# Mutating a helical minibinder against a PerC family transcriptional regulator

This site on a PerC family transcriptional regulator poses a problem of mixed chemistry. Small polar side chains, charged groups and exposed backbone lie beside valine, proline and glycine, across the end of a helix, strands and loops. A binder has to cover the nonpolar surface while compensating any polar groups it takes out of water.

No experimental measurements were involved: all structures and binding effects are computational predictions.

Target sequence: MTKQKRITQADRLVVYVSQHPGITTPEVCDAFNSDSGSTGQQLAVLVQRGVMTRSHNGTHWEYTVVPGSDIPDIELPELGQKADPEVLRMALEEAALIESRGHWLRAATKYSEIMRLAKSSQEIQDISRLRNRCIRNARARRAEAC

Starting binder, 74 residues: SEERRRLIERMNELYSIIRERISSENIMEIFNSYREYKKLGMSVEEIVEEVADIIGEGNEDLVEEFFSVVAALQ

Modelled complex:
């Protein structure tokens, strides 16, 4: 039986918070153009379910997605940010430096983060190839060490 | 269940301490690393070693406990 995917506000919150770890309730409200009471309640439910975790910064709760939670494979309409090409280039240079030091898994993580800044299919594909190279190198090292 | 609630409460407590000691950028990198490295079959201990420099001296036990709680909730 094929599950029919219905995109809920909770799904959108999980995706958005996963892209902006440490985000506060007002920042989420600004991004979704939604009221703080409803948004805060939805975030609190996600924390109670173990999907998110939060920390109080003295003024607001700051949320992040628990590492191990499923992140819905959806695109957020018109909420995405457009990266300055200079920002993208600098981020790629940082990832390449980490890779050159042999920290392949860290570099792969950086490339994954950078893919969220890229807007074109070609950029995403190019970065994906770099990430996959890093993962392959990391696996080769693990096999050698075992 | 009550055990799950305790684990979630402990996870939030540990996260608060992690937020006090480790920068937001490094926390995201640590969490993304856990997500990716678990898929590769790495242990919590192996994951912590891979990112030890961004965790920082004195914080390894804290991060290890956090990941252990996360794993128990899975």
């Amino acid at each position: 039986m094929t599950k029919q995917k219905r995109i809920t506000q909770a799904d959108r919150l999980v995706v958005y918070v996963s892209q902006h770890p440490g985000i506060t309730t007002p920042e989420v409200c600004d991004a979704f153009n939604s009221d703080s009471g409803s948004t805060g309640q939805q975030l609190a439910v996600l924390v109670q379910r173990g999907v998110m975790t939060r920390s109080h910064n003295g003024t607001h709760w700051e949320y992040t997605v628990v590492p191990g939670s499923d992140i819905p494979d959806i695109e957020l309409p018109e909420l995405g940010q457009k990266a300055d090409p200079e920002v993208l280039r600098m981020a790629l240079e940082e990832a390449a430096l980490i890779e050159s030091r042999g920290h392949w898994l860290r570099a792969a993580t950086k490339y994954s983060e950078i893919m969220r800044l890229a807007k074109s299919s070609q950029e995403i594909q190019d970065i994906s190839r770099l990430r996959n190279r890093c993962i392959r190198n990391a696996r080769a090292r693990r096999a050698e060490a075992c | 269940s009550e055990e799950r609630r305790r684990l979630i409460e402990r996870m939030n407590e540990l996260y608060s301490i992690i937020r006090e000691r480790i920068s937001s950028e490094n926390i995201m990198e640590i969490f993304n690393s856990y997500r990716e490295y678990k898929k590769l079959g790495m242990s919590v201990e192996e994951i912590v070693e891979e990112v030890a420099d961004i965790i920082g001296e004195g914080n390894e036990d804290l991060v290890e406990e956090f990941f252990s709680v996360v794993a128990a909730l899975q």

Initially, binder helix 1 lay across the target's strands around T53, while helices 2 and 4 met its V66–G68 loop. Helices 2 and 3 also reached a second target patch around L105 and R106. Each round mutated the parent, meaning the best design up to that point, and was judged against it.

## Round 1: D61->E

D61->E lengthened an acidic side chain in binder helix 4 that had no stable contact with the target. The resulting sequence was predicted to bind more tightly and became the parent. E61 made no lasting contact either, and binder M42 lost its packing against target R142, so the contacts did not explain the gain.

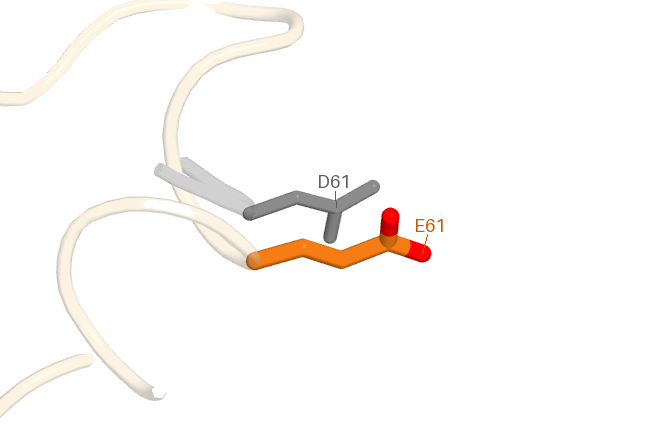
D61->E, with the old side chain gray and the new one orange; target residues, blue in other close-ups, are too distant to be drawn. Here and below, any dashes link polar atoms that lie close in one sampled model; the discussion ignores those that don't recur across predictions.

## Round 2: M42->K

M42->K replaced a binder loop methionine that rested against target L105. Computationally, this binder bound comparably to the parent, which was retained. K42 had no persistent partner, suggesting that the methionine's nonpolar contact contributed little.

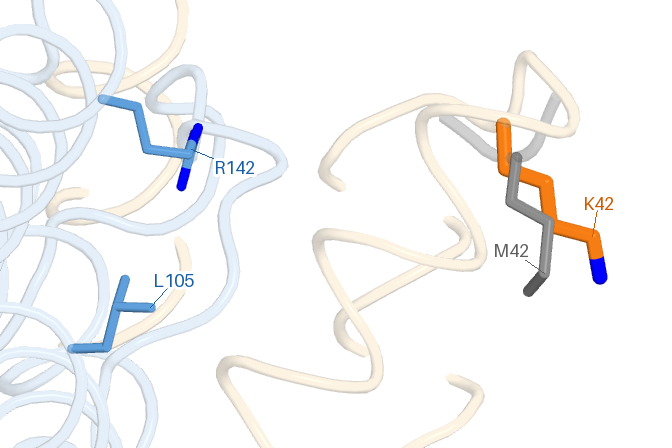
M42->K beside target L105 and R142.

## Round 3: I8->L/M42->E

I8->L/M42->E changed both the helix 1 isoleucine lying against target R49 and G50 and the methionine on target L105. Predicted affinity decreased relative to the parent, and the pair was dropped. The binder shifted, with L8 only grazing target V47, Q48 and G50, and E42 making no stable contact. Because M42 had already proved replaceable, a poorer fit of leucine's different branching was plausible, although the added negative charge could also have been responsible.

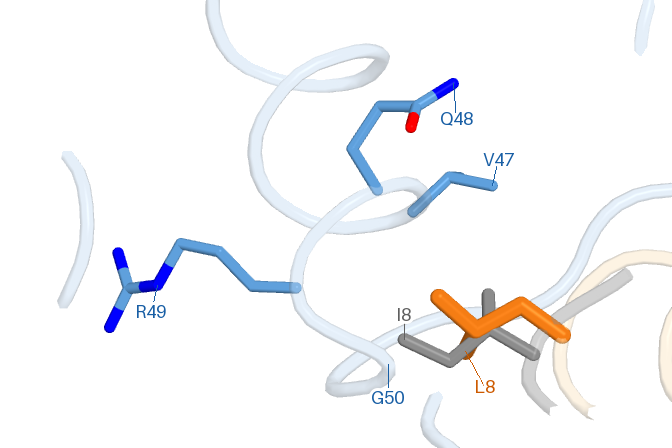
I8->L with target V47, Q48, R49 and G50.

## Round 4: Y15->R

Y15->R replaced the helix 1 tyrosine that spanned target T53, R54, S55 and T64. One would expect this variant to bind far more weakly than the parent, and it was discarded. It could not be placed on the target with confidence. A flexible, charged chain was probably a poor substitute for a broad ring lying across the strands.

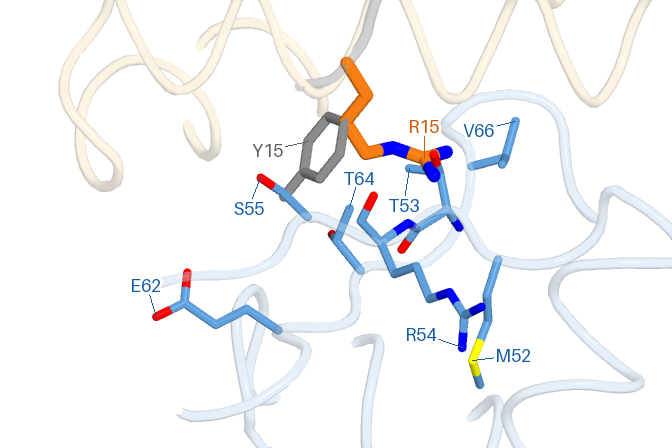
Y15->R laid onto the parent's pose, with target residues including T53, R54, S55 and T64.

## Round 5: N26->D

N26->D put a negative charge at a helix 2 position with no regular target partner. The mutation was classed as affinity-enhancing in the predictions and was carried forward. D26 also stayed out of steady contact. Longer-range electrostatics or an effect on the helix might have helped, but the contacts offered no explanation.

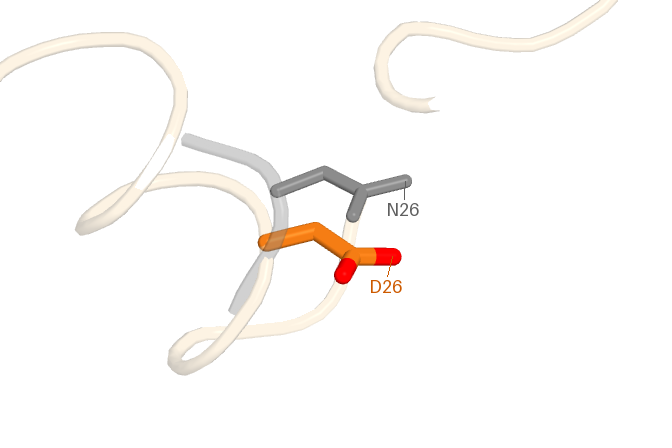
N26->D, with no target residue near enough to show.

## Round 6: I8->Y/R35->M

I8->Y/R35->M altered the isoleucine on target R49 and G50, together with a helix 2 arginine that lay against target P67 and hydrogen-bonded to the backbone of V65 and P67. The sequence containing both was predicted to bind much more loosely and was not kept. No reliable binding arrangement emerged. Tyrosine may have crowded position 8, and methionine could not donate the arginine's hydrogen bonds, but neither effect was isolated.

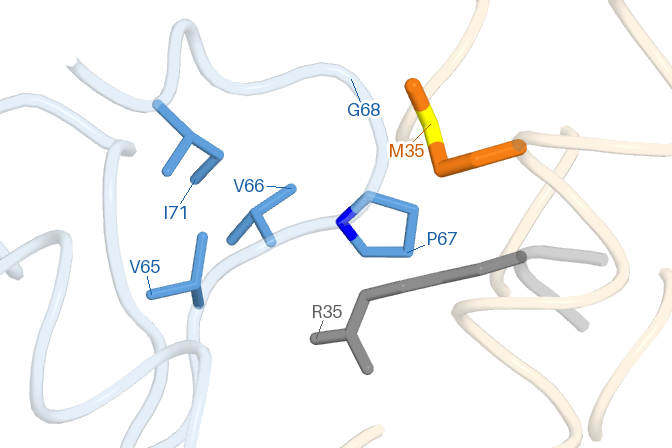
R35->M with target V65, V66, P67, G68 and I71.

## Round 7: F31->Y

F31->Y added a hydroxyl to the helix 2 ring that sat against target P67. Computationally, the mutant bound very unfavorably compared with the parent and was set aside. Its position on the target was uncertain. The space around the ring may have offered neither room nor a hydrogen-bond partner for a hydroxyl stripped of water.

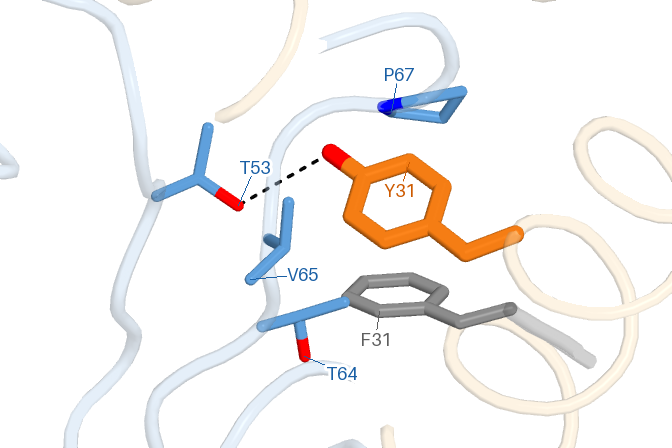
F31->Y near target T53, T64, V65 and P67.

## Round 8: M28->A

M28->A trimmed a helix 2 methionine that touched target P21. Modelled affinity was about maintained, and the parent stayed. A28 still reached P21. Binder F67 and V70 gained packing against target P67, as did binder M42 against target R142. Meanwhile, binder R35 lost its hydrogen bond to target P67, and binder E36 its salt bridge to target R131. A methyl group apparently sufficed here, or these changes offset one another.

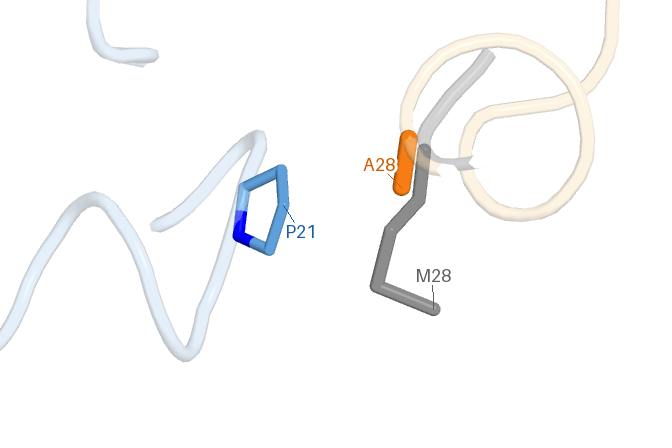
M28->A beside target P21.

## Round 9: Y37->D

Y37->D removed a helix 2 tyrosine that leaned on target L105 and hydrogen-bonded to the backbone of L105 and R106. One would expect the variant to bind about as tightly as the parent, so it was not adopted. D37 held no contact and the bridge from binder E36 to target R131 disappeared, while binder V70 picked up target P67. Tolerance of these losses suggested that the second patch supplied little net benefit.

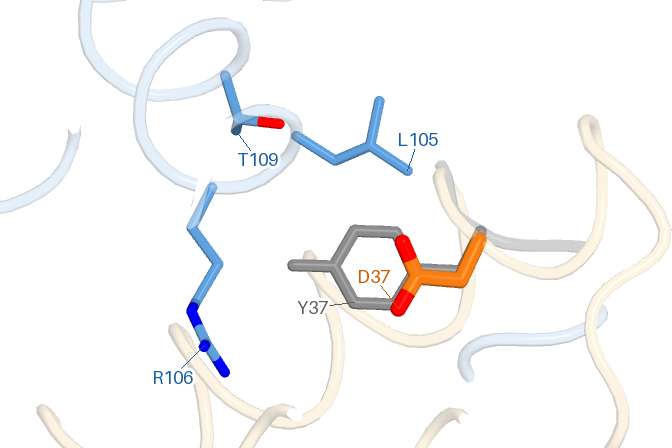
Y37->D with target L105, R106 and T109.

## Round 10: R35->W

R35->W put a bulky aromatic group in place of the arginine that covered target P67 and bonded to the V65 and P67 backbone. The prediction classed it as affinity-reducing, and the parent was kept. W35 spread over target V65, P67, G68, S69 and I71. Binder L40 also gained packing with target I135, and binder Q74 a hydrogen bond to the target's P67 backbone. These additions apparently could not repay the loss of arginine's backbone hydrogen bonds, an inference also consistent with round 6.

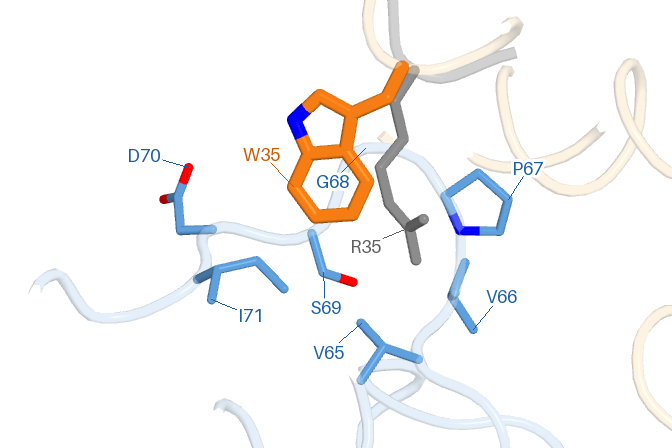
R35->W alongside target residues V65 through I71.

## Round 11: L40->K/D53->N

L40->K/D53->N changed a helix 2 leucine that brushed target L105 and R139, and a helix 3 aspartate salt-bridged to target R106. The sequence containing the pair was predicted to bind more tightly and became the parent. Neither new residue held a target contact. The binder moved, bringing its V70 against target P67 and breaking the bridge from its E36 to target R131. Releasing the second patch may have allowed better seating on the loop, though neither mutation could be credited alone.

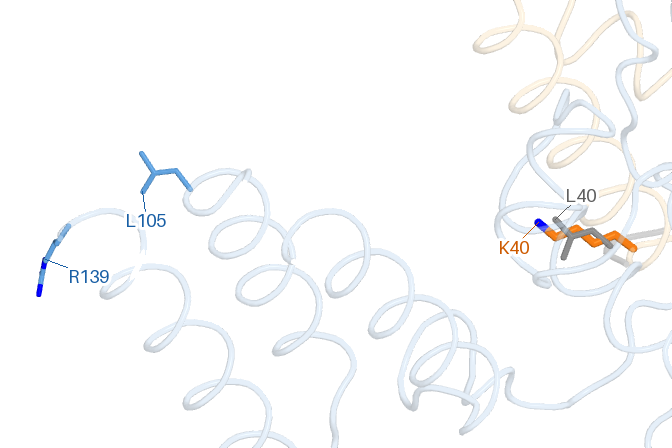
L40->K near target L105 and R139.

## Round 12: Y15->N

Y15->N substituted a small amide for the ring covering target T53, R54, S55 and T64. Computationally, this binder bound far less favorably than the parent and was rejected. In a shifted pose, N15 touched target T53 and hydrogen-bonded to the R54 backbone. Binder R19 traded its salt bridge with target E62 for a hydrogen bond to T64, which binder F31 now also touched. As with arginine in round 4, polar groups seemed unable to replace the ring's broad coverage.

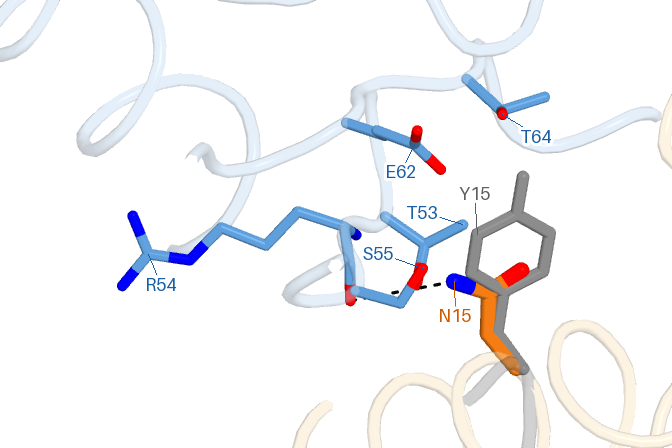
Y15->N with target T53, R54, S55, E62 and T64.

## Round 13: N12->H

N12->H replaced a helix 1 asparagine that hydrogen-bonded to target T53 and the R54 backbone. Predicted affinity increased over the parent, and the mutation was kept. H12 retained a hydrogen bond to target T53, formed one to the V47 backbone, and packed against both residues. Binder R4 and R35 lost their hydrogen bonds to the target backbone at R49 and P67, respectively, and binder Y15 left target S55. A ring that combined polar bonding with packing probably outweighed those losses.

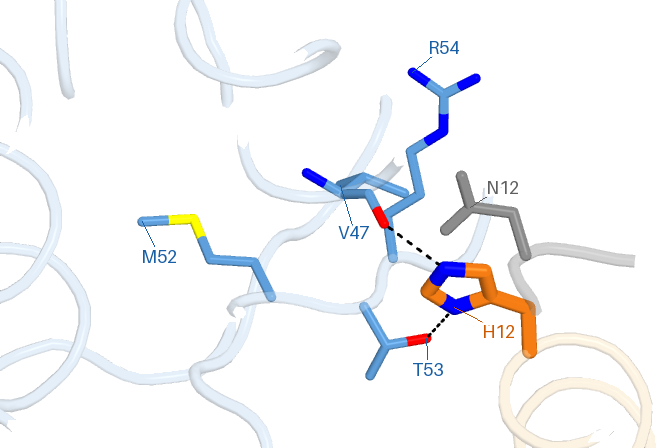
N12->H among target V47, M52, T53 and R54.

## Round 14: Y15->L/R19->N

Y15->L/R19->N replaced the tyrosine on target T53, R54 and T64, and the helix 1 arginine that touched target S55 and paired with E62. One would expect this variant to bind much more weakly than the parent, and it went no further. No dependable pose was found. Losing both the ring and the charge was a likely cause, but their shares could not be separated.

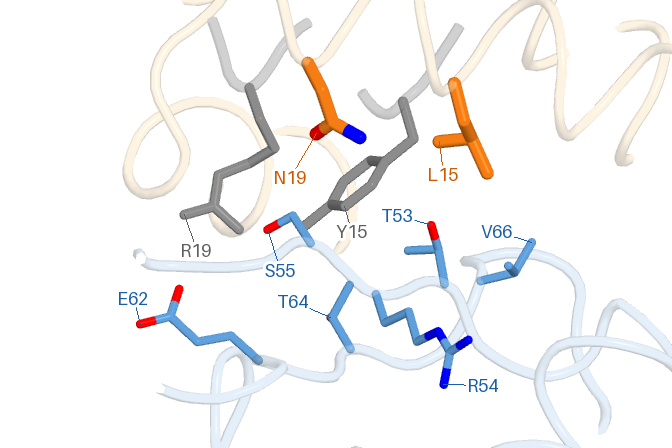
Y15->L/R19->N with target T53, R54, S55, E62, T64 and V66.

## Round 15: R4->K

R4->K preserved the charge of a helix 1 residue that by now only skimmed target R49. It was classed as roughly neutral for predicted affinity, leaving the parent in place. K4 had no stable contact, consistent with a peripheral position that had little to lose.

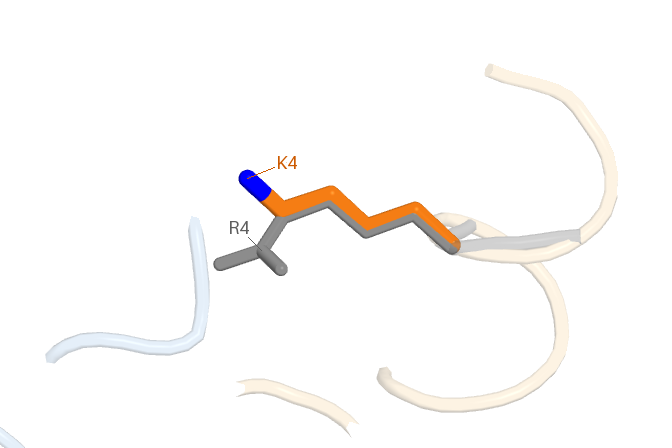
R4->K with the parent laid onto the new pose and no target residue close enough to draw.

## Round 16: R19->E

R19->E reversed the charge of the binder residue that lay against target S55 and bridged to E62. The resulting sequence was predicted to bind more loosely and was dropped. E19 still touched target S55, and binder F31 gained contact with target T64, but the salt bridge was gone. Placing an acid near target E62 probably replaced attraction with repulsion.

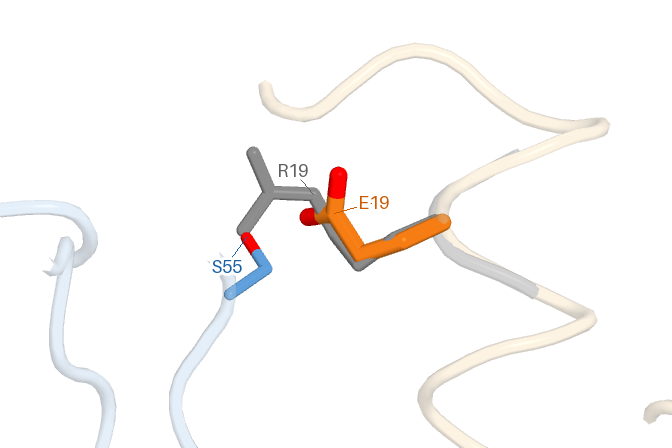
R19->E beside target S55, with the parent laid onto the new pose.

## Round 17: F67->K

F67->K replaced a binder helix 4 phenylalanine that made only glancing contact with target P67. Computed affinity fell sharply relative to the parent, which was retained. The variant had no convincing placement on the target. So light a contact hardly explained the loss, but the phenylalanine may have supported the binder's own helix packing, which a charge could disrupt.

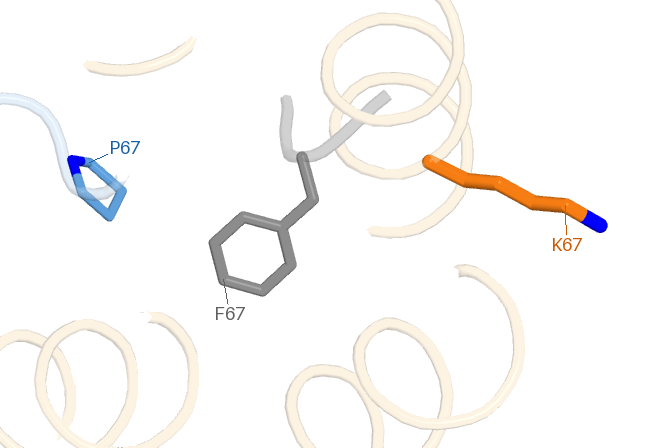
F67->K laid onto the parent's pose near target P67.

## The final design and what the target wants

The best design came from round 13 and carried N12->H/N26->D/L40->K/D53->N/D61->E. It was predicted to bind far better than the starting binder, with a confidently modelled interface.

Final sequence: SEERRRLIERMHELYSIIRERISSEDIMEIFNSYREYKKKGMSVEEIVEEVANIIGEGNEELVEEFFSVVAALQ

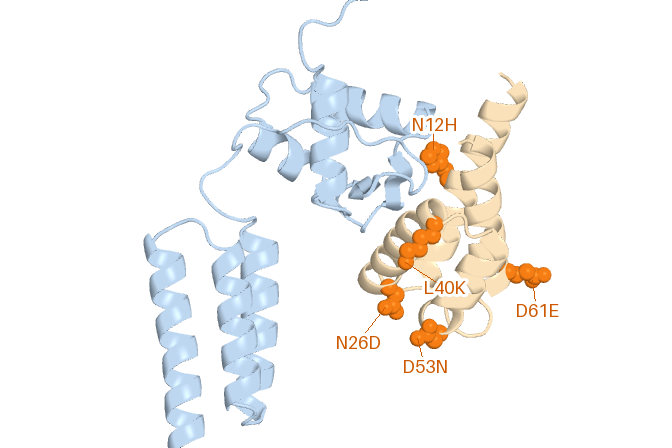
The final complex, with the target pale blue, the binder pale orange and side chains that differ from the start as orange spheres.

Along the target's strands, the predictions favor three features of binder helix 1: a ring that both packs and hydrogen-bonds at position 12 (histidine, on target V47 and T53), a broad aromatic at 15 (tyrosine, across target T53, R54 and T64), and a positive charge at 19 (arginine, facing target E62). Nonpolar binder residues I8 and M11 covered target G50, although neither was tested alone.

Around target P67, the predictions favor an enclosure of binder F31, Y34, F66 and V70, with arginine at 35 donating a hydrogen bond to the target backbone. Of these, only 31 and 35 were varied. They also favor keeping binder F67, despite its minimal target contact.

The predictions argue against a hydroxyl on binder F31, loss of the ring at 15, an acid at 19, tryptophan at 35 and lysine at 67. Contacts with the target's L105–R106 patch appeared dispensable, while D26 and E61 on the binder were favored for reasons the contacts did not reveal.